# Shaping a nanobody interface on a BrnT family toxin

## The starting design

The starting design is a nanobody that meets its target, a BrnT family toxin from an Anaerolineales bacterium, with two loops, CDR2 and CDR3, and a broad stretch of framework. All structures and effects described here are computed predictions; no binding has been measured.

Target sequence: MEFEWDEQKAQGNILKHRIHFRQVIPAFFDPFRLEYADPEQSEERIRLIGQVQGRIVFVVYTWRGDAVRIISARKATKDEREKYNAG

Starting nanobody: EVQLQASGGGLVQPGGSLRLSCAASGITVRDYAMSWYRQAPGKQREVVATIISERLITYQDSVEGRFTISRDMAKNTVYLQMNSLKPEDTAVYFCNAISLRRFDENYWGQGTQVTVSS

Modelled complex:
Amino acid sequence: MEFEWDEQKAQGNILKHRIHFRQVIPAFFDPFRLEYADPEQSEERIRLIGQVQGRIVFVVYTWRGDAVRIISARKATKDEREKYNAG
Amino acid sequence: EVQLQASGGGLVQPGGSLRLSCAASGITVRDYAMSWYRQAPGKQREVVATIISERLITYQDSVEGRFTISRDMAKNTVYLQMNSLKPEDTAVYFCNAISLRRFDENYWGQGTQVTVSS
């Protein structure tokens, strides 16, 4: 499995959210993750709510062939954590 | 048929150690993200440790530094070495496998009980 991202966006994500895209890779292997389509985008982006080390993150990604391209990552909001825990 | 056989649980005093084993059949552990989860009574199942590759291993904050996940490719087995055990580590421990290819396979093993009590 390959993960990729735009390096400038990854650096911006660190500045904005204090999270490097590499740090959220384990959320993709969370058996309890929630995923749903992002209806506002022309490309098929997927929103993921999952855990890393027990912490809940929100990740936006898209498929690039068999690779995952990470677009953004941040801590989950309270509402997103509630969705995850209800789910 | 895929089977994940977890073993190695037991009763131990605080500060003690246990090693859990998850023997896999029907899959090759190299091709899967292998995780240990635990569930205490009345609580949700929570992640303990995950090994995705030798360069991508994660731990829940409360166990980091005390627990070590590893795997033995020859035995097709994943381990959880648990040191400095605390009463709050008391739980049923489960192993989980998720395919590294597109996340499209998800397997759970039966649990093994760990009890930490004076």

Numbering runs sequentially along each chain, without an antibody numbering scheme. Binder Ala33, Ile52, Ile98, Leu100 and Phe103 surround target Phe29. Framework Tyr37 and Trp108 cover target Pro31 and Phe32, CDR2 rests on target Ile25, Pro26 and Gln53, and binder Asp61 forms a salt bridge with target Arg55.

Each step makes substitutions in the template, the best nanobody so far, and is compared with it.

## CDR3 and its neighbors

Step 1 makes D104N in CDR3, where the aspartate has no steady target contact. The binder ends up with weaker predicted binding. Asn104 only grazes target Arg33, although binder Ile98 gains packing on target Asp30. The lost negative charge may have been useful so near an arginine. The template is unchanged.

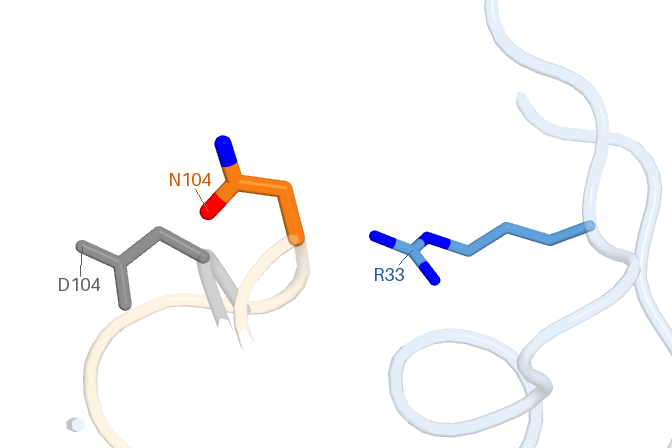
D104N beside target Arg33, with the old side chain gray, the new one orange and target residues blue. These views use one predicted model apiece and draw its polar contacts as dashes; the text follows the consensus of the predictions, so the two can differ.

Step 2 combines L56P, Y59R and S99D. In CDR2, Leu56 packs on target Ile25 and the backbone of Tyr59 hydrogen-bonds to target Gln53; in CDR3, Ser99 brushes target Phe29. The predicted verdict is strongly detrimental, and the variant is dropped. It has no reliable pose, so its contacts cannot be read. Proline may distort CDR2, but either new charge could also be responsible.

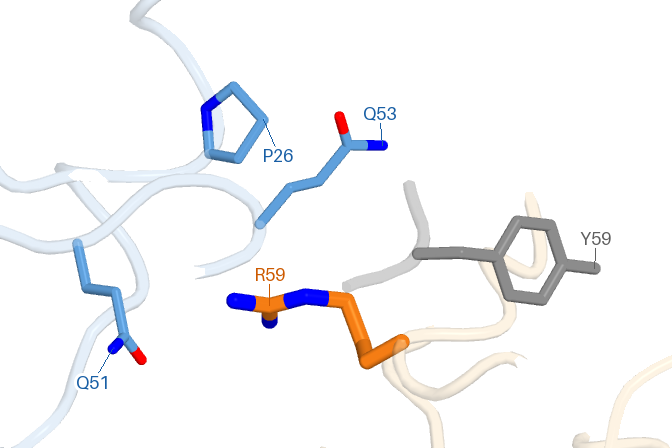
Y59R with target Pro26, Gln51 and Gln53.

Step 3 makes I52M, S99N and F103D. Ile52 lies on target Pro26 and Phe29, Ser99 skims Phe29, and Phe103 nestles among target Met1, Phe3, Phe28, Phe29, Trp63 and Val68. With these substitutions, predicted binding gets far worse, and the template stays. The model cannot place the variant with confidence. A short, charged aspartate plausibly suits that largely nonpolar pocket poorly, though it is not tested alone.

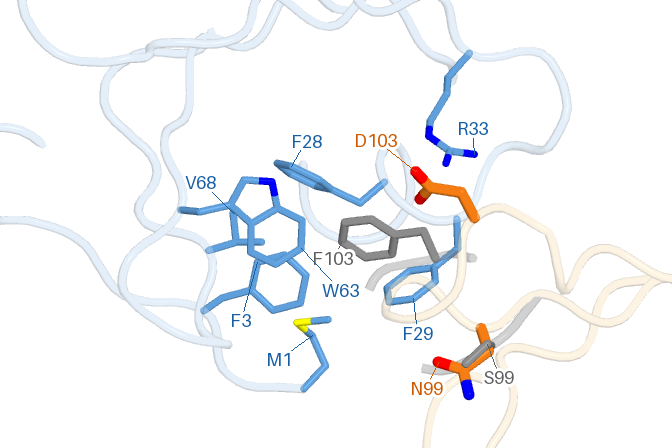
F103D and S99N laid onto the template's pose, with target residues including Phe28, Phe29 and Trp63.

Step 4 brings together T58F, Y59R and F103Y. Thr58 packs on target Pro26 and Gln53, next to the backbone hydrogen bond of Tyr59, and Phe103 occupies its pocket. The modeled combination appears to impair binding severely and is discarded. Its pose is uncertain. A bulky ring at 58 might crowd the target, but even the added hydroxyl at 103 cannot be excluded as the cause.

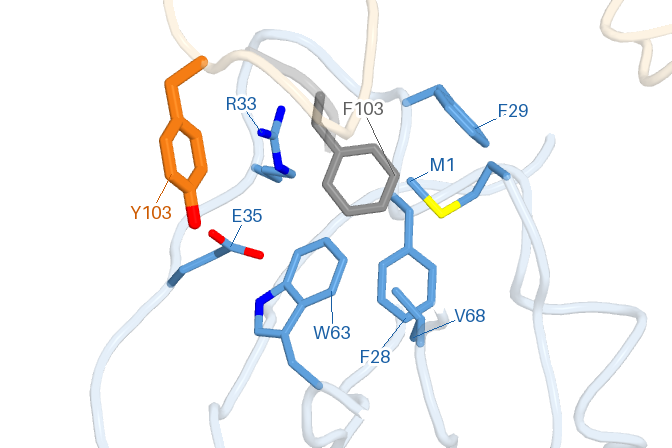
F103Y laid onto the template's pose, with target residues including Phe28, Arg33, Glu35 and Trp63.

Step 5 makes S99L, L100E and R102H. Ser99 touches target Phe29 lightly and Leu100 packs against it, while Arg102 lies on target Trp63 and forms a salt bridge with target Asp66. This set tends to worsen predicted binding, so the template stands. All three new side chains make only glancing contacts. The lost nonpolar packing and the lost salt bridge may both contribute.

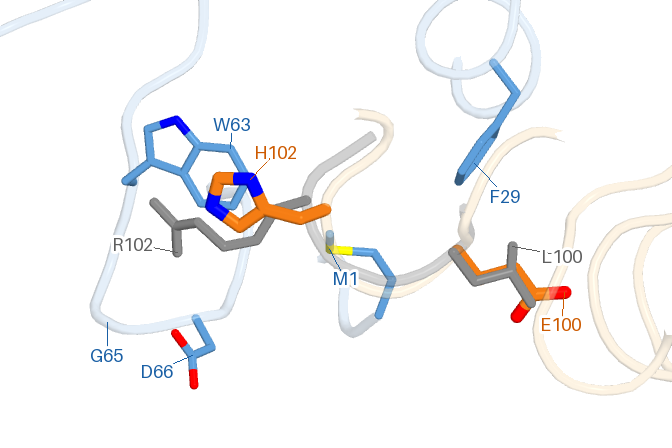
R102H and L100E with target Met1, Phe29, Trp63 and Asp66.

Step 6 combines I98L, L100I and F103R. Ile98 packs on target Phe29 and Pro31, and Leu100 and Phe103 also press on Phe29. As for this trio, the binder ends up far weaker in the prediction, and nothing is kept. No dependable pose emerges. Reshaping three neighbors of one aromatic ring may disrupt their joint fit, but the result says little about any one of them.

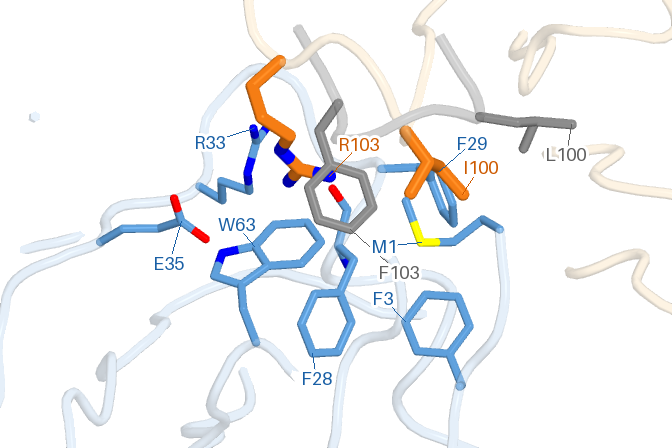
F103R and L100I laid onto the template's pose, with target residues including Phe29, Arg33 and Glu35.

## CDR2 and the target surface around Pro26

Step 7 makes T58S, removing a methyl group from a threonine that packs on target Pro26 and Gln53. The substitution is predicted to be detrimental and is set aside. Ser58 retains only the Pro26 packing, which suggests that the methyl helps fill the space toward Gln53.

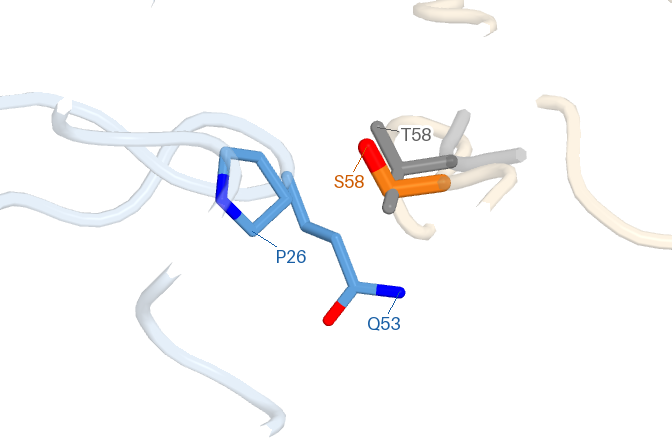
T58S with target Pro26 and Gln53.

Step 8 reverses a charge in CDR2 with R55D. The binder's Arg55 has no steady contact with the target. Here predicted binding gets better, and the variant becomes the template. Asp55 makes no steady contact either, so direct contacts do not explain the gain. Longer-range electrostatics or a change in the loop's preferred shape might.

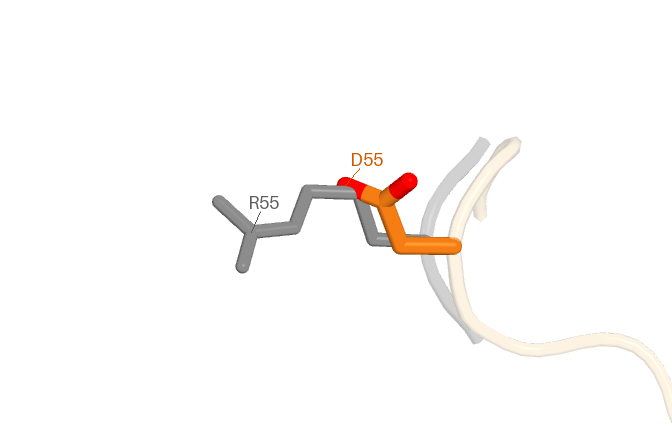
R55D, with no target residue close enough to be drawn.

Step 9 makes L56Y, S99N and R102P. Leu56 rests on target Ile25, Ser99 grazes target Phe29, and Arg102 engages target Trp63 and Asp66. The modeled variant appears to bind much more weakly and is not retained. Tyr56 packs on target Arg22, Ile25 and Pro26 and hydrogen-bonds to the Arg22 backbone, but Asn99 and Pro102 make no steady contact. Binder Phe103 loses target Met1 and Phe28 to Leu100, and the salt bridge from binder Asp61 disappears. Proline may rearrange CDR3 at a cost that the richer CDR2 contacts cannot offset.

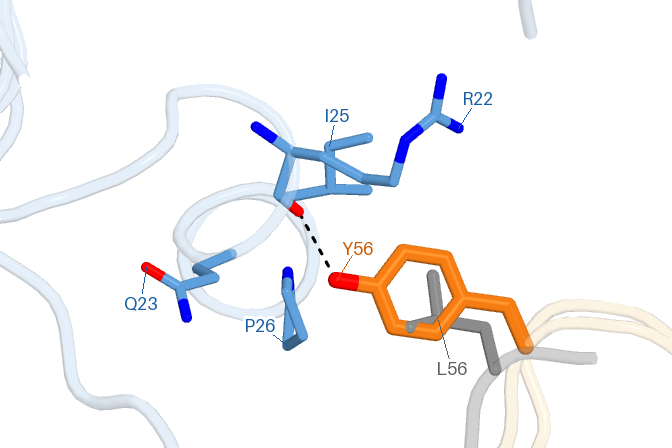
L56Y with target Arg22, Gln23, Ile25 and Pro26.

Step 10 considers T58S in the Asp55 template, where Thr58 packs on target Gln53. It tends to worsen predicted binding, and threonine stays. Ser58 makes only faint contact with target Pro26 and Gln53, again consistent with a small loss of packing.

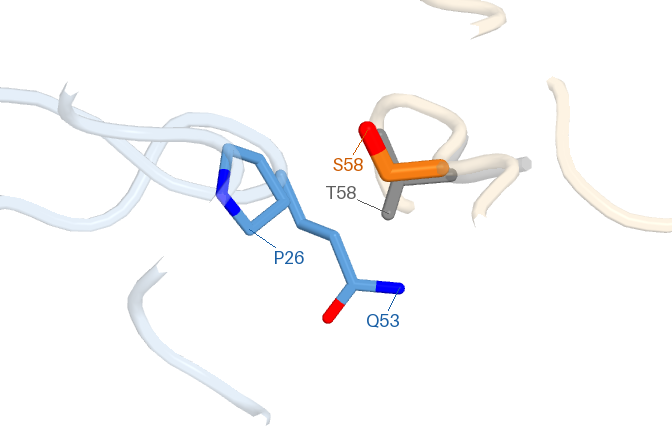
T58S in the Asp55 template, with target Pro26 and Gln53.

## CDR3 beside target Arg33 and Glu35

Step 11 combines R101S, F103R and N106G. Arg101 brushes target Met1, and Asn106 brushes target Pro31. Phe103 packs on target Met1, Phe28, Phe29, Arg33, Trp63 and Val68, and its backbone hydrogen-bonds to Arg33. The binder ends up with stronger predicted binding, and all three substitutions enter the template.

Ser101 and Gly106 make no steady contact, and binder Arg102 lets go of target Trp63 and Asp66. Arg103 keeps the contacts with target Met1, Phe28, Phe29 and Arg33, adding a salt bridge to Glu35 and hydrogen bonds to Tyr61 and the Phe28 backbone. Its long stem can pack while its charged tip finds polar partners, perhaps outweighing the like charge of nearby Arg33. The credit belongs to the set, however: F103R accompanied different substitutions in step 6, with the opposite result.

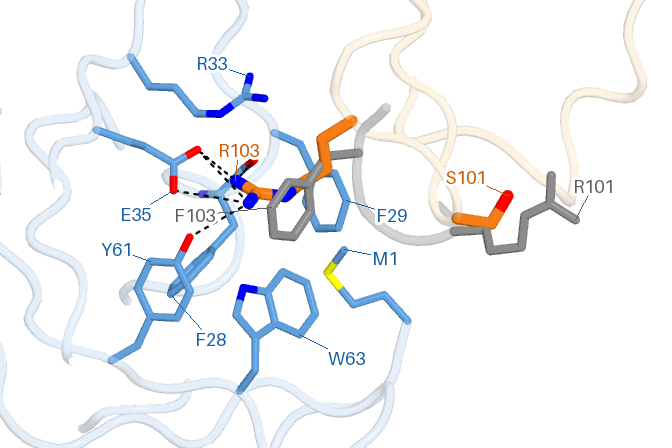
F103R and R101S with target residues including Phe28, Arg33, Glu35 and Tyr61.

Step 12 makes R103W alone, replacing the arginine that bonds to target Glu35, Tyr61 and the Phe28 backbone. The predicted effect is detrimental, so arginine remains. Trp103 packs on target Phe28, Phe29, Tyr61, Trp63 and Val68 but loses those three polar interactions. In this loop, aromatic bulk apparently cannot replace them.

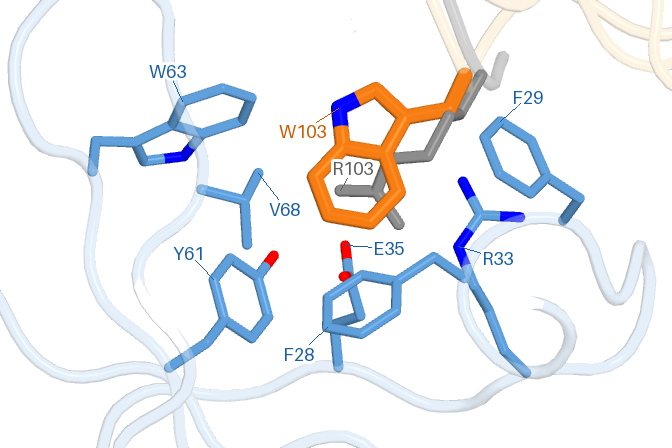
R103W with target residues including Phe28, Glu35, Tyr61 and Trp63.

Step 13 makes D55A, I98L, S99K and D104P. In this template, the backbone of Asp55 hydrogen-bonds to target Arg22. Ile98 packs on target Phe29 and Pro31, while Ser99 and Asp104 skim target Phe29 and Arg33, respectively. Predicted binding gets worse, and the template is unchanged. Ala55 and Lys99 have no steady contact, Leu98 loses Pro31, and binder Arg103 comes away from target Met1 and Phe28. Proline may displace the adjacent arginine, although several losses coincide.

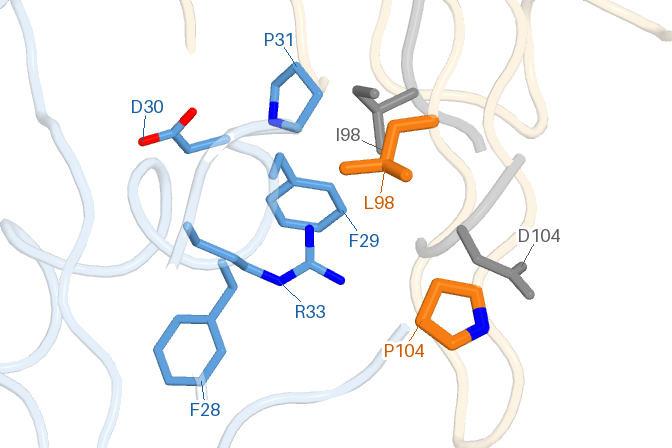
I98L and D104P with target residues including Phe29, Pro31 and Arg33.

## The two loops around target Pro26 and Phe29

Step 14 combines L56I, T58V and L100R. Leu56 packs on target Ile25, and Thr58 on target Pro26 and Gln53. Leu100 lies against target Phe29 and shares a backbone hydrogen bond with target Met1. The modeled set appears to impair binding and is dropped. Val58 and Arg100 preserve their predecessors' contacts, but Ile56 only grazes Ile25. Its earlier branching may shorten its reach, though the added charge at 100 could also matter.

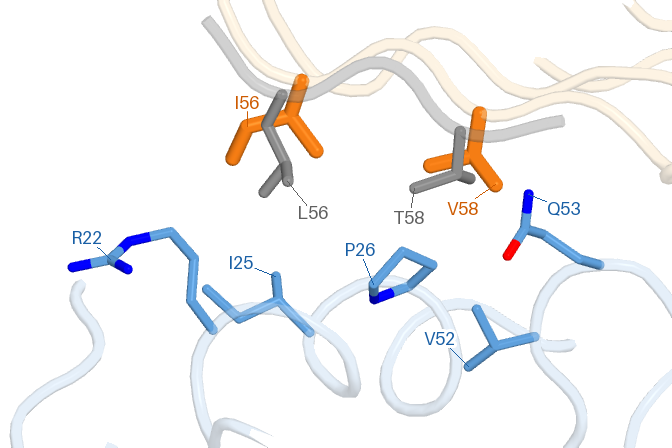
T58V and L56I with target residues including Ile25, Pro26 and Gln53.

Step 15 makes N96S, I98M and D104K. Asn96 lightly touches target Pro31, Ile98 packs on target Phe29 and Pro31, and Asp104 brushes target Arg33. This combination tends to worsen predicted binding greatly, and the template holds. Ser96 packs on Pro31, Met98 extends to Arg33, and Lys104 forms a salt bridge with target Glu35. Yet binder Arg103 again loses target Met1 and Phe28. The lysine may compete with it for Glu35, so a new salt bridge need not be a net gain.

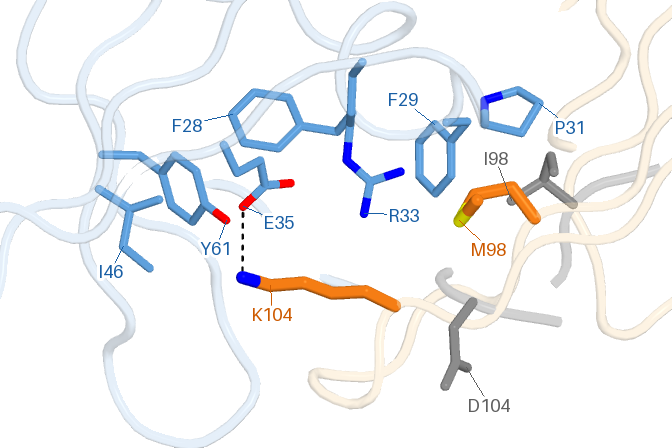
I98M and D104K with target residues including Pro31, Arg33 and Glu35.

Step 16 combines I52L, T58S, I98V and R102N. Ile52 packs on target Ile25, Pro26 and Phe29, Thr58 on target Pro26 and Gln53, and Ile98 on target Phe29 and Pro31. Arg102 now has no steady partner. The binder ends up binding better in the model, and this variant becomes the template.

Leu52 gives up Ile25, Ser58 gives up Gln53, Val98 gives up Pro31, and Asn102 stays free. Binder Arg103 loses its backbone bond to target Arg33, but Asp104 gains a salt bridge there. Binder Leu56 reaches target Pro26, and the backbone of framework Val47 bonds to target Gln51. The trimmed side chains may let the surfaces settle differently. Since T58S alone is twice unfavorable, it may depend on its companions or simply be carried by them.

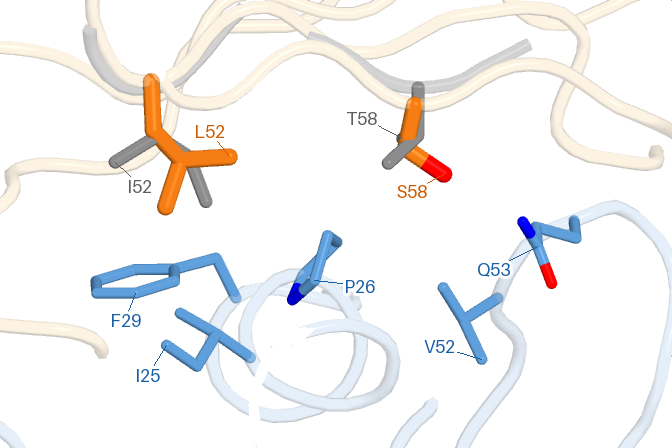
I52L and T58S with target residues including Ile25, Pro26, Phe29 and Gln53.

Step 17 makes L56A, V98N and L100M. Leu56 covers target Ile25 and Pro26, while Val98 and Leu100 pack on target Phe29, with Leu100 also bonded to the target Met1 backbone. The predicted verdict is strongly detrimental, and the template stays. Ala56 loses steady contact, and its neighbors Leu52 and Asp55 lose target Pro26 and Arg22, respectively. Asn98 and Met100 still touch Phe29, but the Met1 bond is gone. A loosened CDR2 and a polar amide against an aromatic ring are both plausible costs.

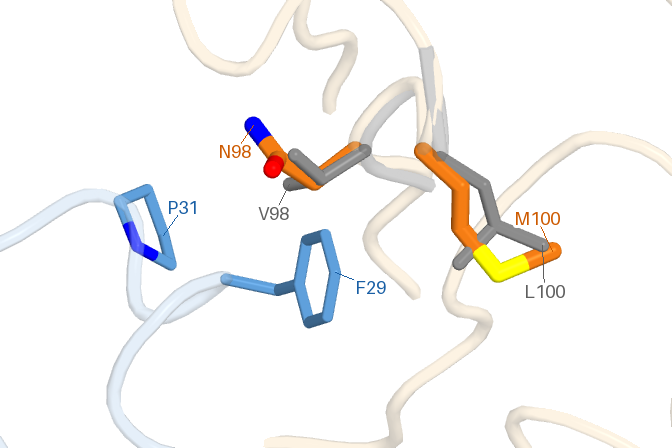
L100M and V98N with target Phe29 and Pro31.

## The complete interface

The best design is the template from step 16, carrying I52L, R55D, T58S, I98V, R101S, R102N, F103R and N106G. It is predicted to bind far better than the starting nanobody, with a confidently modeled interface.

Final nanobody: EVQLQASGGGLVQPGGSLRLSCAASGITVRDYAMSWYRQAPGKQREVVATILSEDLISYQDSVEGRFTISRDMAKNTVYLQMNSLKPEDTAVYFCNAVSLSNRDEGYWGQGTQVTVSS

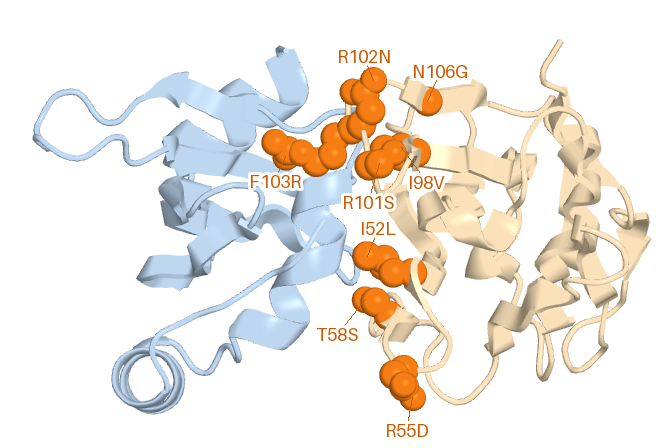
The whole final complex, with the target pale blue, the binder pale orange and side chains that differ from the start as orange spheres.

## What this target wants

The predictions favor nonpolar cover for target Phe29 and for Ile25 and Pro26, supplied here by binder Ala33, Leu52, Leu56, Val98 and Leu100. Framework Tyr37 and Trp108 shield target Pro31 and Phe32, and binder Asp61 pairs with target Arg55, although these framework positions were never varied.

At binder position 103, the favored side chain in this loop is arginine, which combines packing with bonds to target Glu35, Tyr61 and the Phe28 backbone. Aspartate is favored at 104, beside target Arg33, and is preferred to arginine at 55 for less certain reasons.

The predictions disfavor tryptophan in place of Arg103, loss of the charge at 104, and serine at 58 as a lone change. With less certainty, because they were tested only in groups, they disfavor prolines in these loops, shrinking Leu56, and polar or charged replacements at 98 and 100. New contacts appear to be of little value when they come at the expense of the packing and bonds around position 103.